# Editing a nanobody against an Enterobacteriaceae caspase family protein

Target, a caspase family protein from Enterobacteriaceae (possibly one domain): AETRVALVLGSGTYQTNPLPNALNNAGLIAQTLRDLGFSTVEGADLPQAELRGAVANFMTKVREAGPDSIIFVYLSGLGLQHD

Starting nanobody (numbered sequentially, not by an antibody scheme): QVKLEESGGGLVQAGGSLRLSCAASERRSRFILMAWFRQAPGAEREFVAVINLRGGDTYYADSVKGRFTISRDNAKVTVYLQMNNLKREDTAVYFCAVSLYFTDYDEPEFYKYWGQGTQVTVSS

All structures and outcomes here are computational predictions, and none was measured in an assay.

## F102I

The first mutant replaced F102 in the binder's CDR3. The starting design had no reliable placement on the target, so this residue had no assignable contacts. The F102I mutation compromised predicted affinity. The mutant was also unplaced, leaving the loss unexplained, and was dropped.

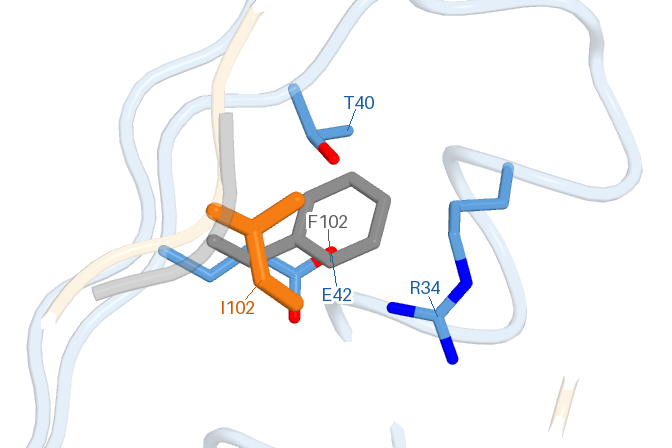
F102I near target R34, T40 and E42, with the old side chain gray, the new one orange and target residues blue. Here and below, any dashes link polar atoms that lie close in one sampled model; the discussion ignores those that don't recur across predictions.

## R28K, F110Y and K112Q

These edits changed R28 in CDR1 and F110 and K112 in CDR3, none with known contacts. Together they were predicted to weaken binding. Docking remained uncertain, no single edit could be blamed, and all were discarded.

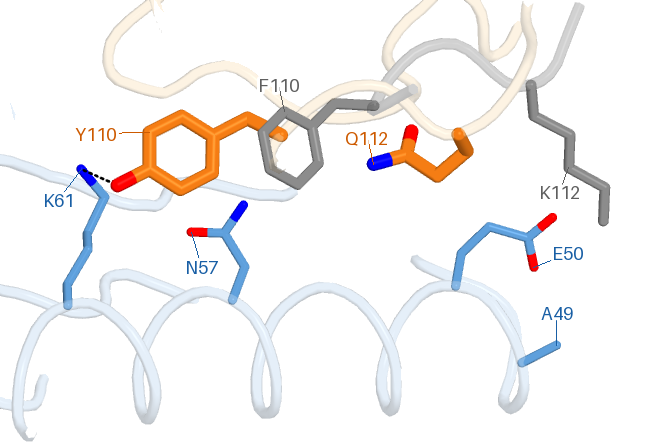
F110Y and K112Q with target A49, E50, N57 and K61.

## I32R

Hydrophobic I32 in CDR1 likewise had no defined partner. I32R in the binder strengthened modelled binding. A credible complex emerged, with R32 forming a salt bridge to E42 on a target strand. That pairing probably anchored the loop, despite the like charge of target R34 nearby. This mutant became the parent sequence.

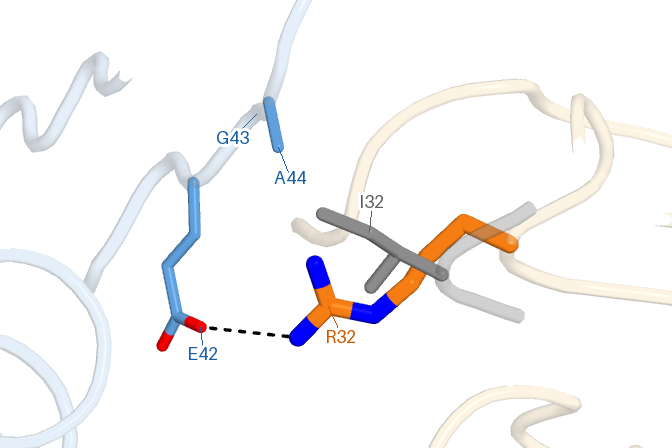
I32R with target E42, G43 and A44.

## Y59W

Y59 in CDR2 made no lasting target contact. In this model, Y59W appeared to leave the binder no better or worse at binding. The larger ring also stayed clear of the target, which likely explained the indifference. The parent sequence was retained.

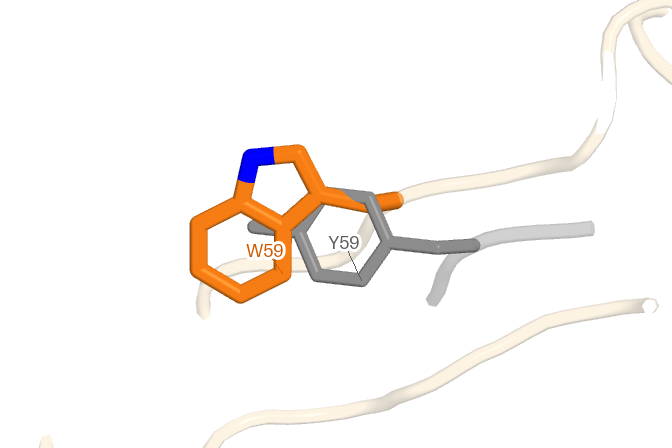
Y59W, with no target residue close enough to draw.

## R32K

This edit put lysine in place of the binder arginine paired with target E42. Predicted affinity after R32K stood far below that of the parent sequence. The complex became uncertain, so positive charge alone seemed insufficient. Arginine's reach and broad hydrogen-bonding head may both have mattered, and R32 stayed.

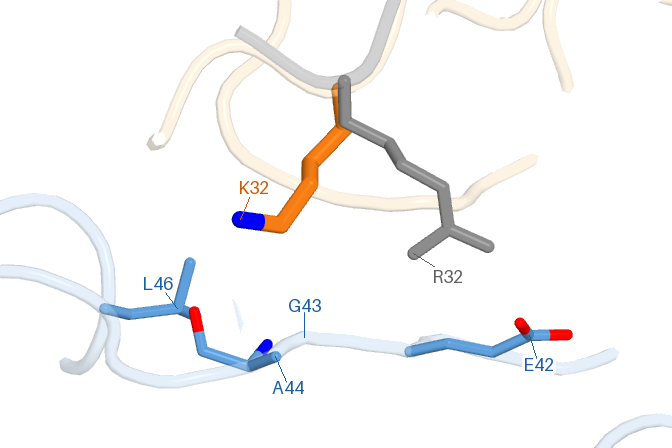
R32K laid onto the earlier design's pose, with target E42, G43, A44 and L46.

## L100S

L100 in CDR3 rested against target P47 and E50. The predicted effect of L100S was strongly unfavorable. The mutant had no dependable placement, probably because small, polar serine could not cover the proline ring and the glutamate's carbon chain. Leucine was kept.

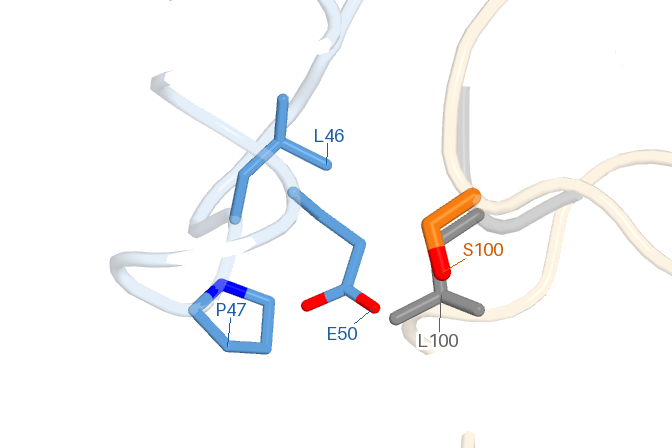
L100S laid onto the earlier design's pose, with target L46, P47 and E50.

## F31I, R54F and Y59W

Binder F31 in CDR1 and Y59 in CDR2 had no persistent contacts, while R54 in CDR2 grazed target A44. The combined edits boosted predicted affinity. The binder shifted, and F54 brushed target L23, while I31 and W59 still made no stable contact.

Binder R30 now lay against target P47, and binder D57 formed a salt bridge with target R34. Binder R32 was no longer close to that arginine, though binder Y101 lost a hydrogen bond to the target's G53 backbone. Better charge pairing may have helped. Y59W alone had been neutral, but neither other edit was isolated. All three entered the parent sequence.

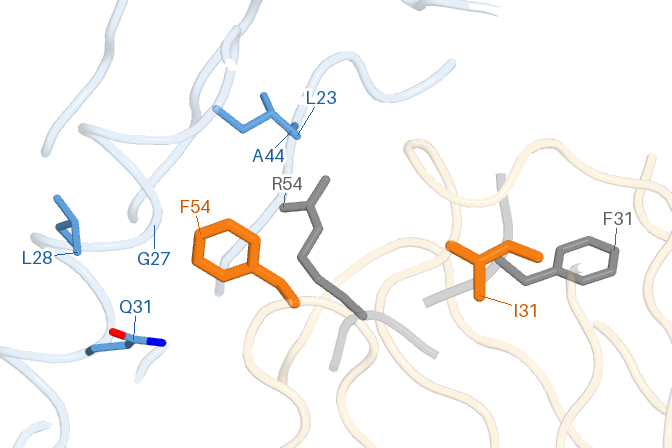
R54F and F31I with target L23, G27, L28, Q31 and A44.

## Y101W

Y101 in CDR3 covered target V41, L46, G53 and A54, a largely nonpolar patch. Y101W was predicted to leave binding about unchanged. Tryptophan kept those contacts, reached target N57 and hydrogen-bonded to target E50, while binder R32 and F54 settled against target G43 and L23, respectively. The additions brought no clear benefit, suggesting that either ring covered the patch adequately. Tyrosine stayed.

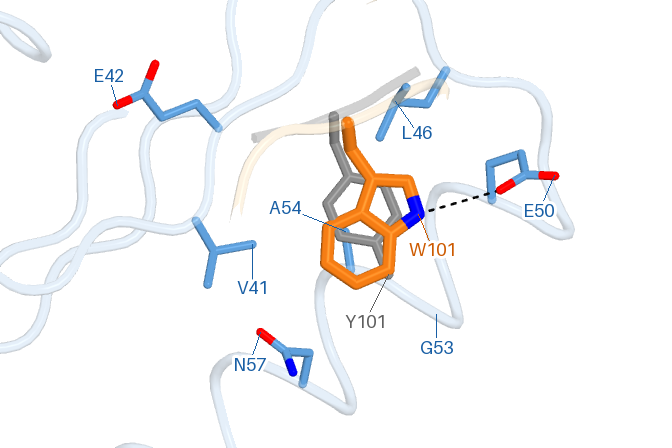
Y101W with target V41, E42, L46, E50, G53, A54 and N57.

## Y101Q

Glutamine replaced the same binder tyrosine over the target's V41, L46, G53 and A54. Y101Q greatly weakened modelled binding. No trustworthy complex remained, presumably because a flexible amide could not substitute for a flat ring on that surface. The edit was dropped.

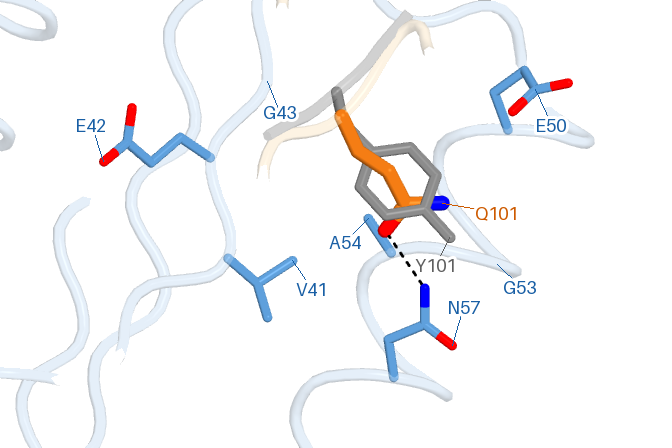
Y101Q with target V41, E42, G43, E50, G53, A54 and N57.

## D104P

D104 in CDR3 formed a salt bridge with K61 on a target helix. In this model, D104P left the binder much worse at binding. Its placement became unreliable. Proline removed the charge and restricted the backbone, and either change could have disturbed the loop. The parent sequence was unchanged.

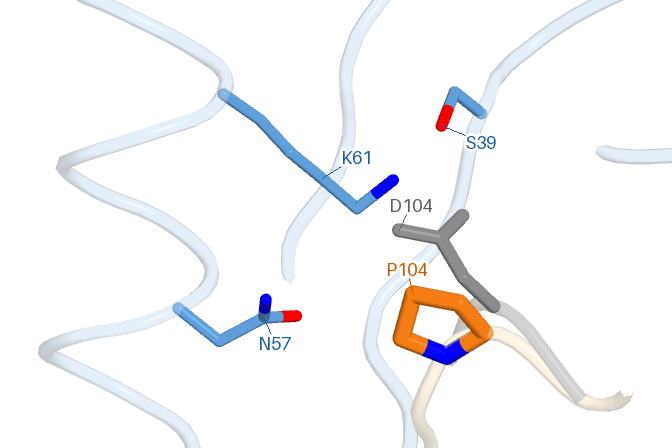
D104P laid onto the earlier design's pose, with target S39, N57 and K61.

## R30G, Y101G and F102L

Binder R30 touched target P47, and binder Y101 covered the nonpolar patch. Binder F102 lay against target R34 and E42, sharing a backbone-to-backbone hydrogen bond with the latter. Predicted affinity after these edits stood far below that of the parent sequence. The mutant could not be placed reliably and was discarded. Losing so much side-chain surface was a plausible cause, though the edits' shares were unknown.

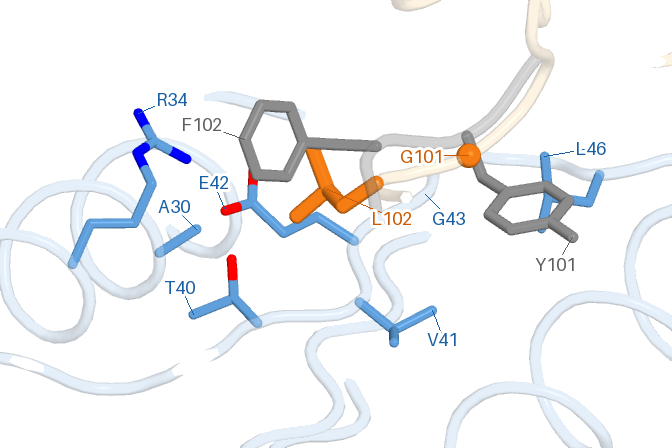
F102L and Y101G laid onto the earlier design's pose, with target A30, R34, T40, V41, E42, G43 and L46.

## N52H

N52 in CDR2 only skimmed target R34. The predicted effect of N52H was favorable. Histidine nestled against target R34 and E42 and hydrogen-bonded to both, plausibly because its ring can both donate and accept hydrogen bonds. Binder R30 gained a hydrogen bond to the target's D45 backbone, while binder R32 and F54 met target G43 and N24, respectively.

In exchange, binder Y101 left target V41, binder T103 lost its hydrogen bond to target N57, and binder D104 lost its bridge to target K61. That bridge therefore looked dispensable, pointing toward backbone strain in D104P. H52 joined the parent sequence.

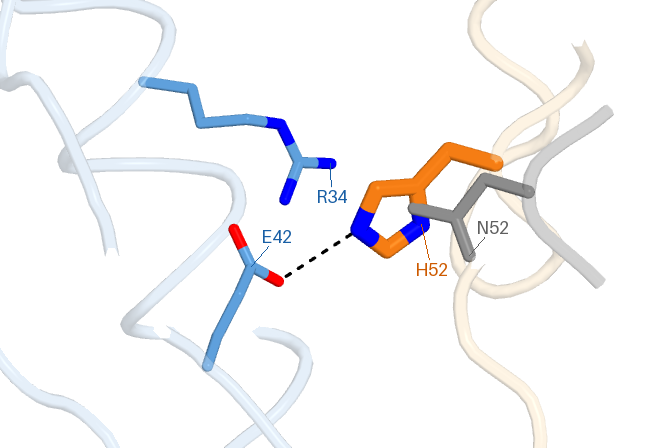
N52H with target R34 and E42.

## L53W, G55K and E107K

Binder L53 in CDR2 and E107 in CDR3 had no consistent contacts, and G55 in CDR2 lightly touched target Q31. Together the edits severely compromised predicted affinity. W53 and K107 stayed off the target, while K55 grazed target G27, L28, Q31 and R34. The contacts given up with N52H returned, but binder R32 lost its bridge to target E42, and binder H52 disengaged from target R34. Those losses probably outweighed the gains, and the set was dropped.

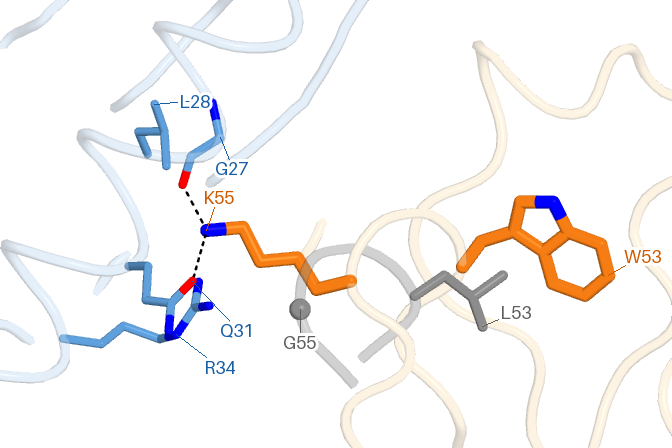
G55K and L53W with target G27, L28, Q31 and R34.

## L100S in the H52 background

Binder L100 still lay against target P47 and E50 in the updated parent sequence. L100S was again predicted to weaken binding greatly. Docking became uncertain, suggesting that the CDR2 gains could not replace this nonpolar contact. L100 stayed.

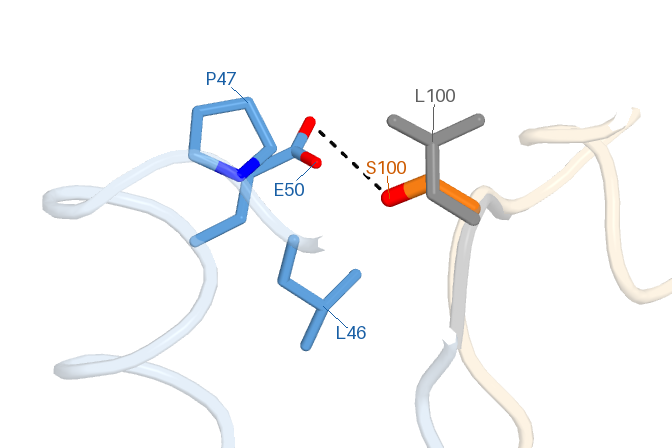
L100S with target L46, P47 and E50.

## L53W

This mutant changed only binder L53, which had no regular target partner. L53W sharply weakened modelled binding. Tryptophan made no lasting contact either, yet the bridge from binder R32 to target E42 disappeared. The bulkier ring may have disturbed the neighboring binder loops. The edit could thus harm the design without its earlier companions, and was not kept.

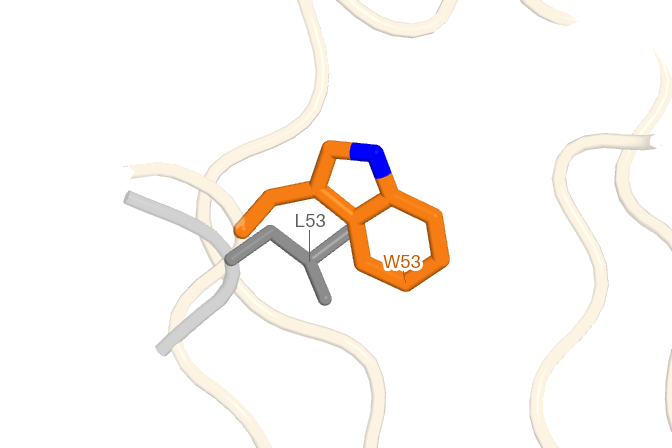
L53W, with no target residue close enough to draw.

## G55K

Binder G55, in marginal contact with target Q31, was also changed alone. In this model, G55K left the binder worse at binding. Lysine pressed against Q31, and binder T103 regained its hydrogen bond to target N57. However, binder H52 let go of target R34, and binder F54 left target N24. A long, positive side chain near the target's arginine may have displaced CDR2, so glycine was retained.

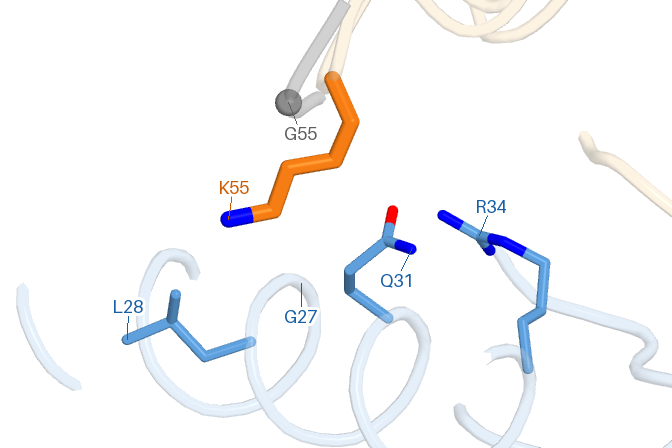
G55K with target G27, L28, Q31 and R34.

## Y101N

Binder Y101 now covered target L46, E50, G53 and A54 and hydrogen-bonded to target N57. Predicted affinity after Y101N stood far below that of the parent sequence. As with glutamine, no convincing complex formed, probably because the small amide left the patch uncovered. The edit was dropped.

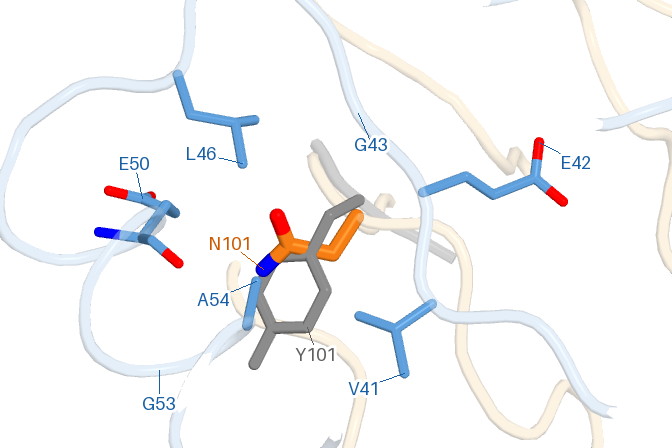
Y101N laid onto the earlier design's pose, with target V41, E42, G43, L46, E50, G53 and A54.

## Y101R

Arginine replaced the binder tyrosine that spanned that patch and bonded to target N57. The predicted effect of Y101R was strongly unfavorable. The binder lost its defined placement despite the nearby negative charge of target E50. Since only tryptophan had matched tyrosine, the site seemed to need an aromatic face rather than length. Y101 stayed.

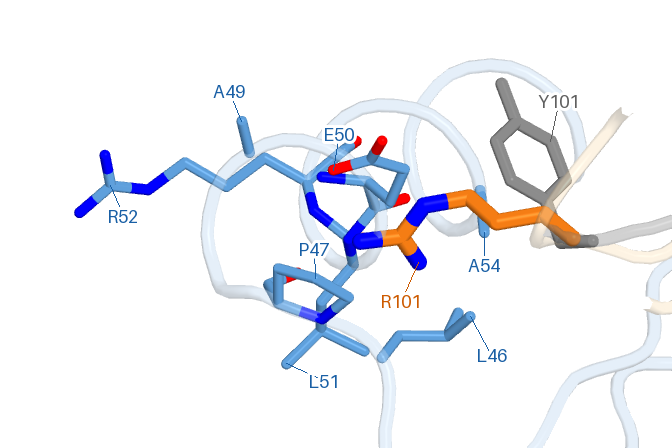
Y101R laid onto the earlier design's pose, with target L46, P47, A49, E50, L51, R52 and A54.

## The final design and what the target favored

The best design carried F31I, I32R, N52H, R54F and Y59W. It was predicted to bind far better than the start, with moderate confidence in the interface.

Final sequence: QVKLEESGGGLVQAGGSLRLSCAASERRSRIRLMAWFRQAPGAEREFVAVIHLFGGDTWYADSVKGRFTISRDNAKVTVYLQMNNLKREDTAVYFCAVSLYFTDYDEPEFYKYWGQGTQVTVSS

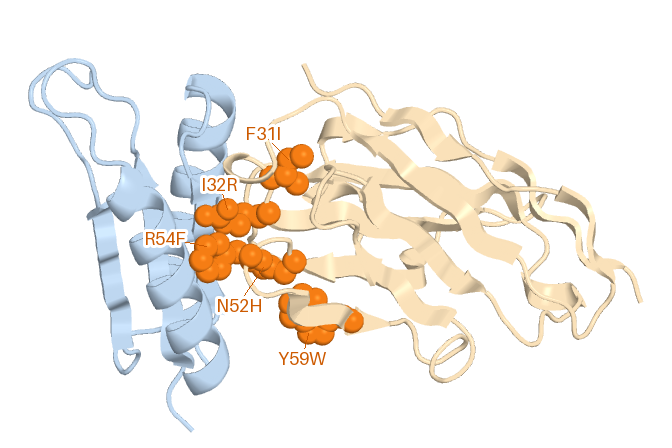
The final complex, with the target pale blue, the binder pale orange and side chains that differ from the start as orange spheres.

The predictions favored engaging target R34 and E42 together, with binder arginine at 32 bridging to E42 and histidine at 52 hydrogen-bonding to both. Binder F102 lay against the same pair, and binder D57 bridged to R34 despite sitting near target D35. In CDR3, they favored leucine at 100 against target P47 and E50, and tyrosine or tryptophan at 101 over target L46, G53 and A54.

Other contacts were not tested singly. Binder F54 lay on target N24, G27 and L28, binder R30 met target D45 and P47, and binder T103 met target N57 and K61. Binder K112 and Y113 engaged target E50 through a salt bridge and a hydrogen bond, respectively.

The predictions disfavored lysine at binder position 32 or 55, tryptophan at 53, serine at 100, nonaromatic residues at 101 and proline at 104. Added contacts were not enough when the network around target R34 and E42 was disrupted.